The chemical problem at this site is that nonpolar and polar groups lie side by side. The target, a GIY-YIG domain-containing protein from Pseudomonadota, presents a helical surface where leucine, isoleucine, valine and tryptophan mingle with histidine, glutamine and arginine, next to a short loop between strands. A binder has to cover the greasy parts without leaving polar groups buried and unpaired.

Target sequence: MTTASTEQPWFVYLLLCRSGRIYTGVTPGLDHRMKAHKTGRGALFTKMDPPVRLLAAKPFASKGEALQIERQVKGVGAQHKLTLARIWSEQHPVDQATQDRLALA

Starting antibody Fv: VH: QVQLVQSGAEVKKPGSSVKVSCKASGYTFTFYATEWVRQAPGQGLEWMGIIFPIFGATDYNQRFKGRVTITADESTSTAYMELSSLRSEDTAVYYCARFGRRGGVLVSLWGQGTLVTVSS VL: DIVMTQTPLSLSVTPGQPASISCRSSQSLLLPDSSLNLHWYLQKPGQSPQLLIYEGSNLASGVPDRFSGSGSGTDFTLKISRVEAEDVGVYYCMQSLESPYTFGQGTKLEIK

Predicted complex (target, then binder):
């Protein structure tokens, strides 16, 4: 289902970081969160290993659901994270402006 | 304990289909992706595809697109790989695999393999 | 598809001696300074494959520290500091940068 619920959606997102590691996070505001990551205010992990690209983001109906999914994604091996990101990005495209936030260094 | 048990060996004729099962036990099946890898006799490993049961999402090696279908039954904790329009070149051992973490370290879990022989 | 080329295809090693296996990809597996898209598997005789090293250099659960992985870009190396009888089998590198995931041809390691 591509239709969000009547509440504000929460996104589980995957970032490619400079080392090639993939960071998983959750946010109700994807664009604002990408700006925060760009400037080193996103998380300690991405401050230490700066993000270079948003790989994918998938909306969920609630924070609770998004947090549960985030936990599951964090347990996935890196090869599976890249594959999941490809699937999610095809199903849930992110607008180009948000996608480009991390490229503006 | 934690294991993947695959269905038994099969002998098939060219043009038919085979469906290999991979039953998970000892862990919560829906939390992990299951992937399929095959190995022709005396040959190396070939990746076929993957399913993420919690998302119902799949990805396939394009070499097999149109002939391979990977599915999961969450109620029985079983993944399936179906290969259609079989050819003699499809003779191989078919493996399912899942990856998980133990104390933050990745560990692989593989089924025992299923030999599929395609012969006239 | 990314082609993974292993050398040598066969090794015969005296127990206690080191071994080294090379893997080269047809294109860079690098997403900034990363070997995170290169993994090594071991298939022991008569067994299913098992993950040995993931994300370039991390040992999978239960893998002894005489195994190590290194490299970046297109060139990667698996090393065994002291080969033991239990290390016999076929070693495969595998890339996970893009679908389909692809394996090297395999390197058969035998005890001399």
């Amino acid at each position: 289902m591509t239709t969000a619920s009547t509440e504000q959606p929460w996104f589980v997102y995957l970032l490619l970081c400079r080392s090639g590691r993939i960071y998983t996070g959750v946010t109700p505001g994807l664009d604002h969160r990408m700006k925060a990551h760009k400037t080193g205010r996103g998380a300690l992990f991405t401050k230490m290993d700066p993000p270079v690209r948003l790989l994918a983001a998938k909306p969920f109906a609630s924070k609770g659901e998004a947090l549960q999914i985030e936990r599951q994604v964090k347990g996935v091996g890196a090869q599976h994270k890249l594959t999941l990101a490809r699937i999610w990005s095809e199903q849930h495209p992110v607008d180009q402006a948000t996608q480009d936030r991390l490229a503006l260094a | 304990q934690v294991q993947l048990v695959q269905s038994g060996a099969e002998v098939k004729k060219p043009g038919s289909s085979v469906k290999v099962s991979c039953k998970a036990s000892g862990y919560t099946f829906t939390f992990y992706a299951t992937e399929w890898v095959r190995q022709a006799p005396g040959q190396g490993l070939e990746w076929m595809g993957i399913i993420f049961p919690i998302f119902g999402a799949t990805d396939y090696n394009q070499r097999f697109k149109g002939r391979v279908t990977i599915t999961a039954d969450e109620s029985t904790s079983t993944a399936y790989m179906e290969l259609s329009s079989l050819r003699s070149e499809d003779t191989a051992v078919y493996y399912c695999a899942r990856f998980g973490r133990r104390g933050g370290v990745l560990v692989s879990l593989w089924g025992q393999g299923t030999l599929v022989t395609v012969s006239s | 598809d990314i082609v993974m080329t292993q050398t040598p295809l066969s090794l015969s090693v005296t127990p206690g001696q080191p071994a080294s296996i090379s893997c080269r990809s047809s294109q860079s597996l690098l997403l900034p300074d990363s070997s995170l898209n290169l993994h090594w598997y071991l298939q022991k005789p008569g067994q299913s494959p098992q993950l040995l090293i993931y994300e370039g250099s991390n040992l999978a659960s239960g893998v002894p520290d005489r195994f190590s992985g290194s490299g970046s870009g297109t060139d990667f190396t698996l090393k065994i500091s002291r080969v033991e009888a239990e290390d016999v089998g076929v070693y495969y590198c595998m890339q996970s940068l893009e679908s389909p995931y692809t394996f090297g041809q395999g390197t058969k390691l035998e005890i001399k």

Numbering is sequential along each chain, and binder residues are labelled heavy or light. All structures and effects here come from computation, with nothing measured experimentally. Each step is compared with the reference, the best design up to that point.

## Step 1: light N37F

Light N37F, in CDR-L1, is predicted to boost binding. The asparagine only grazes target L82, whereas phenylalanine packs against it. Covering that leucine with a ring apparently outweighs the loss of a contact between light L31 and target L16. This variant becomes the reference.

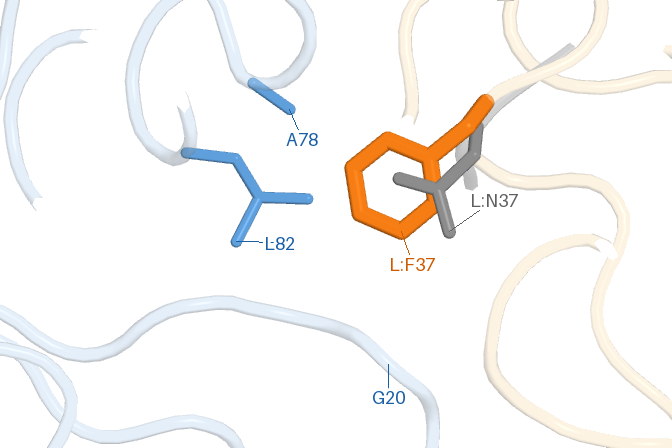
Light N37F near target G20, A78 and L82, with the old side chain gray, the new one orange and target residues blue. Each close-up shows one of several predicted models, with close polar atoms joined by dashes; some don't hold up in repeat predictions, and the text doesn't count them.

## Step 2: heavy F55Y

With heavy F55Y in CDR-H2, the modelled interaction gets much weaker. The phenylalanine nestles among target I69, Q72, V73, V76, L84 and W88, while the tyrosine variant cannot be placed reliably. This mostly nonpolar pocket probably has no room or partner for a hydroxyl, and phenylalanine stays.

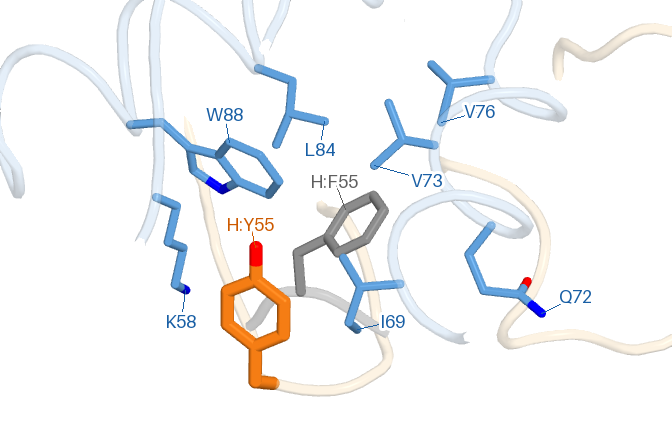
Heavy F55Y, overlaid on the earlier pose, among target I69, V73, L84 and W88.

## Step 3: light S34G

Light S34G, in CDR-L1, is far inferior by the score and is dropped. Serine only brushes target S19 and G20, yet with glycine the binding mode becomes uncertain. Such slight contacts explain little, though added loop flexibility could be responsible.

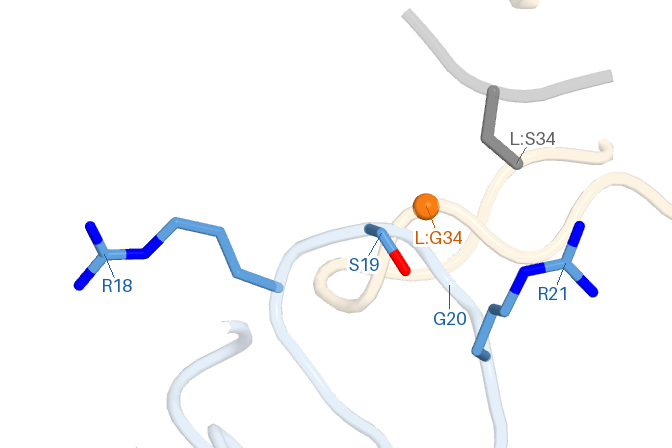
Light S34G, overlaid on the earlier pose, beside target R18 through R21.

## Step 4: heavy R101L

For heavy R101L in CDR-H3, the predicted effect is strongly negative. The arginine has no consistent target partner, so contacts do not explain why the leucine variant lacks a dependable fit. The reference stands.

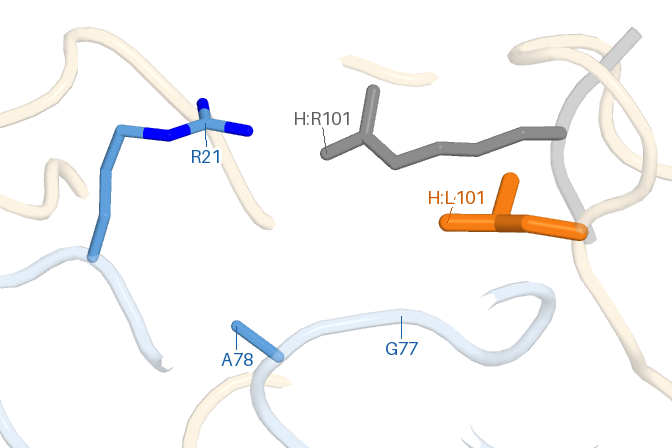
Heavy R101L near target R21, G77 and A78.

## Step 5: heavy F52M

Heavy F52M, in CDR-H2, leaves predicted binding about the same. Phenylalanine lies against target H80, T83, L84 and I87, and methionine retains T83 and L84. A flexible nonpolar chain seems an adequate substitute, but it is not adopted.

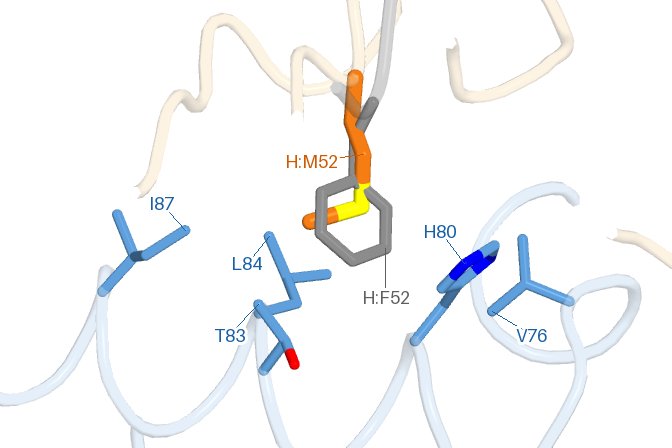
Heavy F52M with target H80, T83, L84 and I87.

## Step 6: heavy F52S and light E55L

Together, heavy F52S and light E55L are predicted to diminish binding sharply. They remove both the ring facing the target helix and a CDR-L2 salt bridge to target R21, and no trustworthy complex emerges. Either loss could be responsible, and neither change is kept.

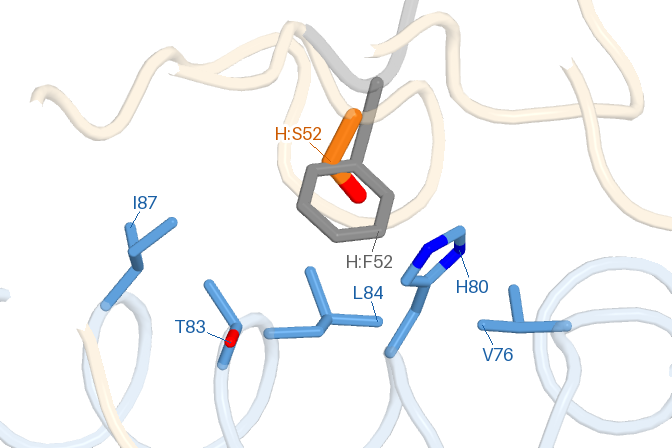
Heavy F52S, overlaid on the earlier pose, facing target H80, T83, L84 and I87.

## Step 7: heavy E35L and light S99W

The variant with heavy E35L and light S99W is predicted to bind far more weakly and is discarded. In the reference, heavy E35 in CDR-H1 hydrogen-bonds to target H80, and light S99 in CDR-L3 skims target R86. The variant has no reliable placement, perhaps because leucine cannot make that bond or because tryptophan crowds the interface.

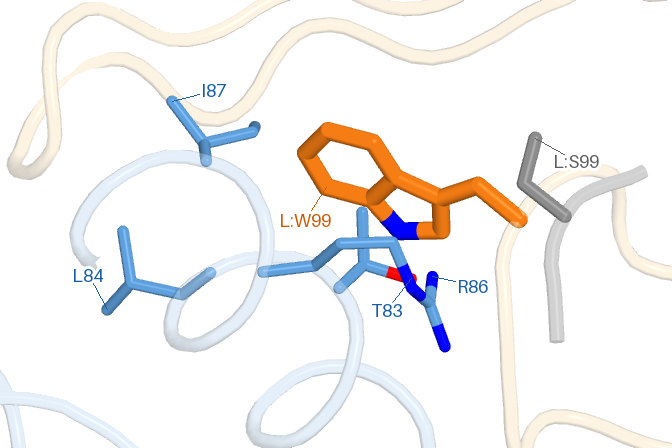
Light S99W, overlaid on the earlier pose, near target T83, R86 and I87.

## Step 8: heavy F55S and light L31Q

Heavy F55S paired with light L31Q is far inferior by the score. Serine is presumably too small and polar for the pocket around target V73 and L84, but light L31, which rests on target S19, changes too. With the new geometry uncertain and the effects inseparable, the cause stays open. The reference is unchanged.

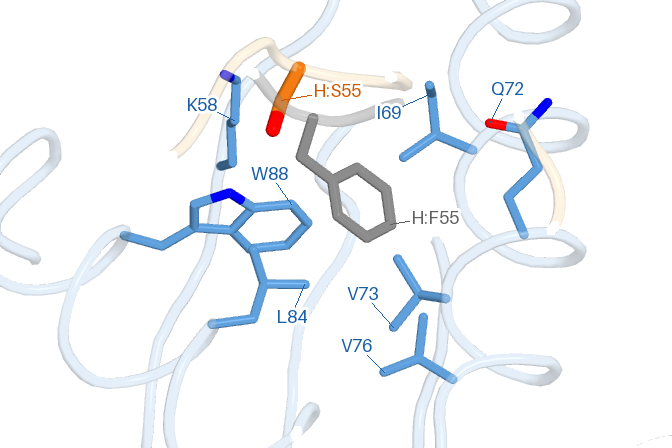
Heavy F55S among target I69, V73, L84 and W88.

## Step 9: light S35N

The modelled interaction gets stronger with light S35N. Neither residue makes a lasting target contact from this CDR-L1 position, so the benefit may be indirect, possibly through loop shape. The change joins light N37F in the reference.

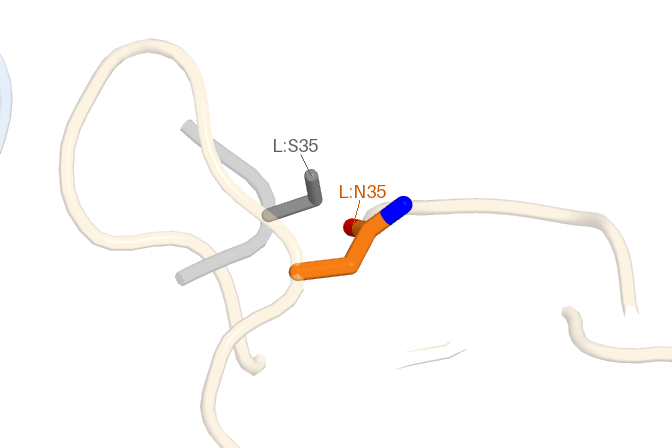
Light S35N, with no target residue near enough to draw.

## Step 10: light L97I

Light L97I, in CDR-L3, is about even by the score and is not carried forward. Both isomers only just reach target L82. Elsewhere, heavy E35 and F99 gain packing against target H80, and light S34 bonds to the target S19 backbone, without a net benefit.

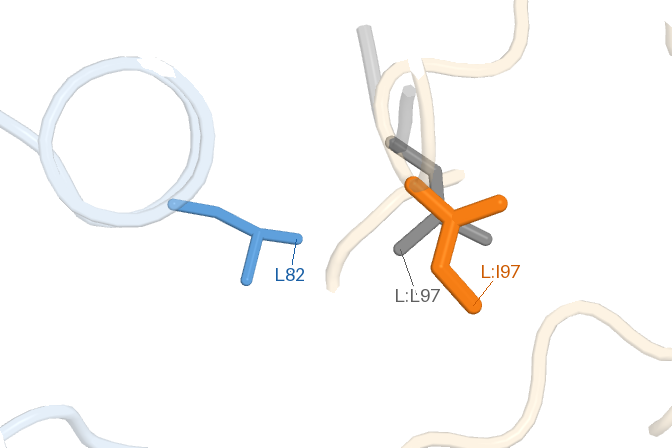
Light L97I beside target L82.

## Step 11: heavy I50T and R101H

The predicted effect of heavy I50T with heavy R101H is strongly negative, so both are dropped. Threonine gives up the isoleucine's packing on target H80, while histidine settles against target G77. Heavy F52 also loses target T83 and I87, and light S96 loses its hydrogen bond to target Q79. New contacts from heavy A33 to target H80 and light S99 to target R86 apparently cannot compensate.

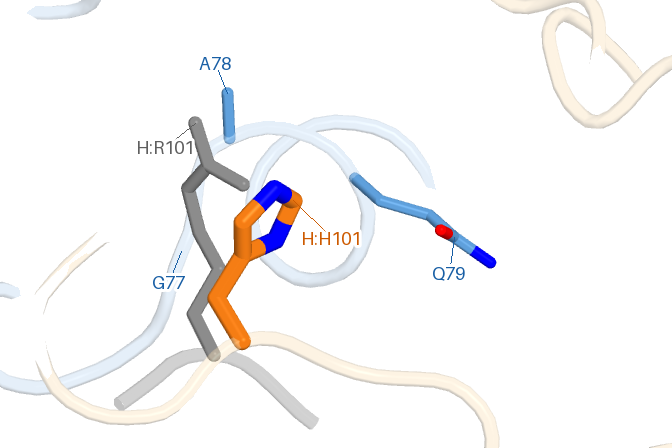
Heavy R101H near target G77, A78 and Q79, with the old binder overlaid on the new pose.

## Step 12: light F37V

Light F37V is predicted to diminish binding. The ring spans target A78, Q79 and L82, whereas valine hardly reaches L82, and the bond from light S96 to target Q79 disappears. Since asparagine is also inferior here, size and reach seem to matter beyond being nonpolar. Phenylalanine remains.

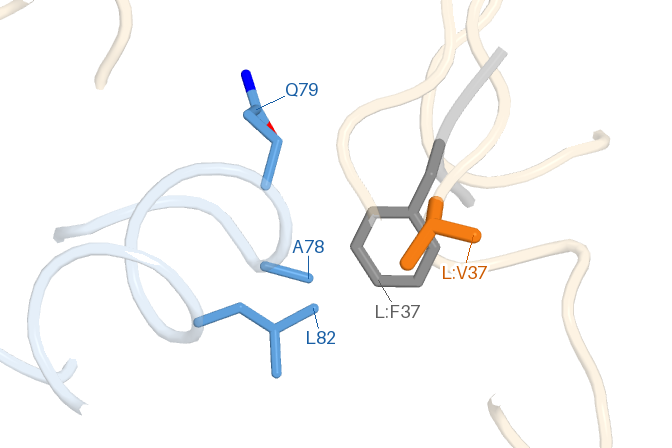
Light F37V facing target A78, Q79 and L82.

## Step 13: heavy R101N and light P32S

Combining heavy R101N with light P32S has an essentially neutral predicted effect, and neither is retained. Asparagine trades a faint contact with target G77 for one with G75. In CDR-L1, where proline only skims the target loop, serine packs against target R18 and bonds to the G20 backbone, while light S34 bonds to the target S19 backbone. These bonds may merely replace ones to water, or offset a cost of losing arginine.

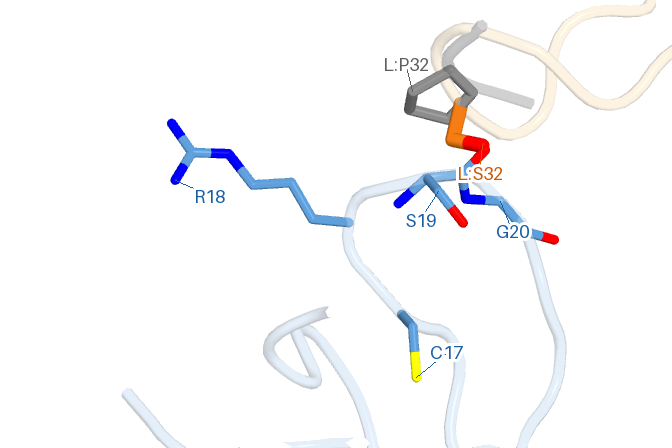
Light P32S alongside target C17 through G20.

## Step 14: light Y101F

With light Y101F in CDR-L3, the design is predicted to bind more weakly. Tyrosine hydrogen-bonds to target T83 and the Q79 backbone, while phenylalanine makes only glancing contacts. Light F37 also loses target A78, although heavy F99 gains target H80. The hydroxyl appears to be a useful anchor, and it stays.

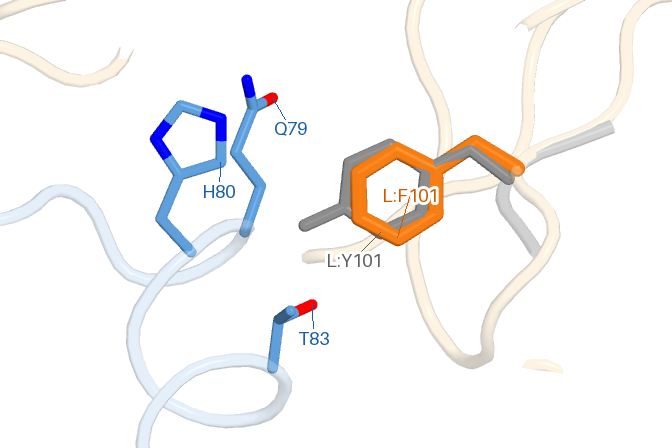
Light Y101F with target Q79, H80 and T83.

## Step 15: heavy F99H and light Y101H

Heavy F99H plus light Y101H makes the modelled interaction much weaker. Heavy H99 in CDR-H3 packs more closely on target H80 than phenylalanine does, and light H101 keeps the bond to target T83 but loses the Q79 backbone. The binder shifts, and light F37 and S96 lose their hold on target Q79 too. That disengagement may explain the result, and the pair is rejected.

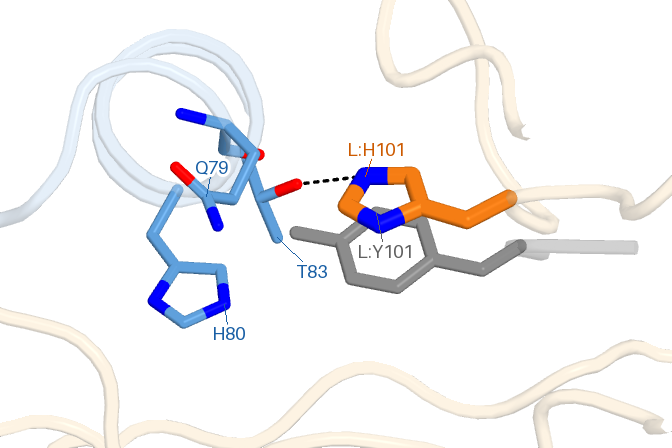
Light Y101H with target Q79, H80 and T83.

## Step 16: heavy F52M and I54T

Heavy F52M with heavy I54T roughly ties the reference by the score and does not replace it. Methionine exchanges target H80 and I87 for L84 while keeping T83, and heavy A33 picks up target H80. Threonine rests on target Q72 as isoleucine does, suggesting that this spot tolerates some polarity.

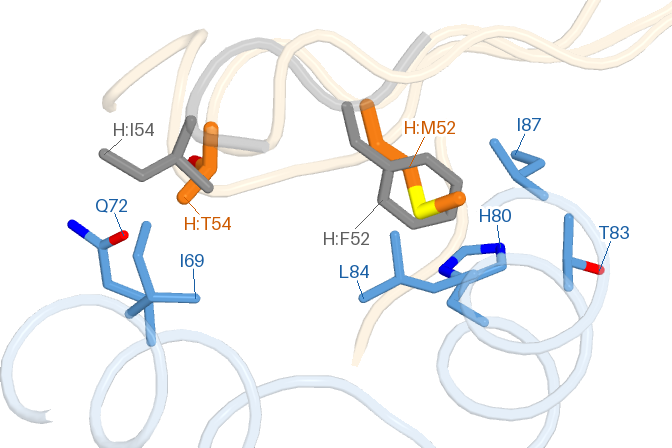
Heavy F52M and I54T near target Q72, H80, T83, L84 and I87.

## Step 17: heavy F52L and light L31R

Heavy F52L and light L31R together are predicted to diminish binding greatly, and both are discarded. Heavy F52 covers target H80, T83 and I87, and light L31 meets target L16, but the variant yields no convincing arrangement. Branched leucine may fit worse than methionine, or arginine's charge may be unwelcome beside a target leucine.

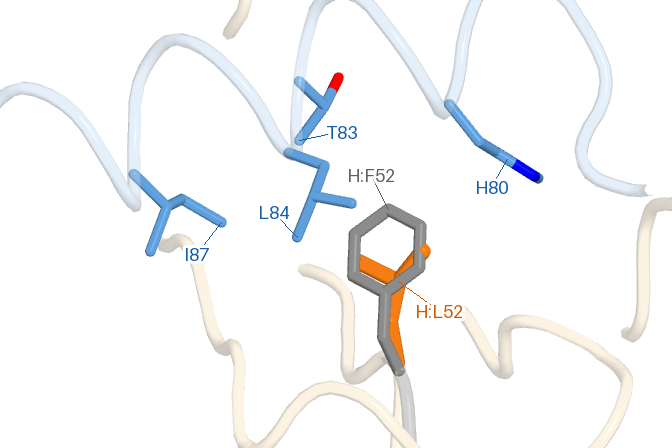
Heavy F52L facing target H80, T83, L84 and I87.

## Step 18: heavy F29S and T58I

With heavy F29S and heavy T58I, the design is predicted to bind far more tightly and becomes the reference. Heavy position 29 in CDR-H1 has no steady target contact before or after, and heavy position 58 in CDR-H2 still only grazes target I87. What differs is heavy Y32, which now packs against target V76 and hydrogen-bonds to H80 and the G77 backbone. Removing the phenylalanine might let CDR-H1 rearrange, but neither change is tested alone.

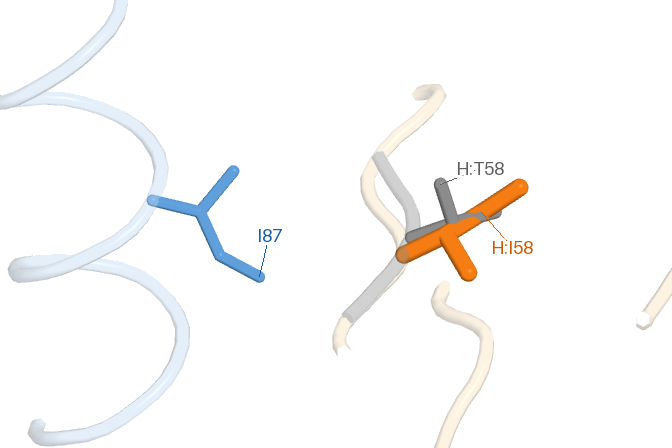
Heavy T58I beside target I87.

## What the predictions favor

The best design overall carries light N37F and S35N with heavy F29S and T58I. It is far superior to the start by the score, and its interface is predicted with confidence.

Final sequence: VH: QVQLVQSGAEVKKPGSSVKVSCKASGYTSTFYATEWVRQAPGQGLEWMGIIFPIFGAIDYNQRFKGRVTITADESTSTAYMELSSLRSEDTAVYYCARFGRRGGVLVSLWGQGTLVTVSS VL: DIVMTQTPLSLSVTPGQPASISCRSSQSLLLPDSNLFLHWYLQKPGQSPQLLIYEGSNLASGVPDRFSGSGSGTDFTLKISRVEAEDVGVYYCMQSLESPYTFGQGTKLEIK

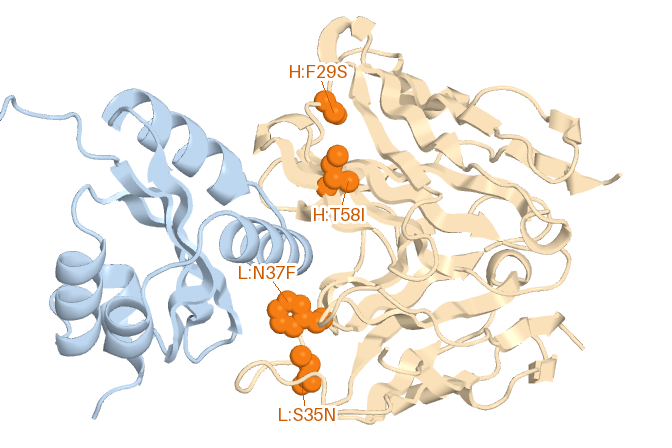
The final complex, with the target pale blue, the binder pale orange and side chains that differ from the start as orange spheres.

The predictions favor phenylalanine at heavy 55, in the pocket around target V73, L84 and W88, and at light 37, across target A78, Q79 and L82. Heavy 52 suits a sizeable nonpolar side chain, either phenylalanine or methionine.

Between these patches, the favored design supplies polar partners. Light Y101 bonds to target T83 and the Q79 backbone, light H39 and S96 also bond to target Q79, and heavy Y32 and E35 bond to target H80. Heavy D59 pairs with target R86, though it is never varied. Positions with little direct contact deserve attention too, since changes there can move predicted binding either way.

The models argue against adding a hydroxyl at heavy 55, removing the one at light 101, shrinking light 37, or placing glycine at light 34 or leucine at heavy 101. In short, they favor plain rings on this target's nonpolar patches and hydroxyls where a hydrogen-bond partner is within reach.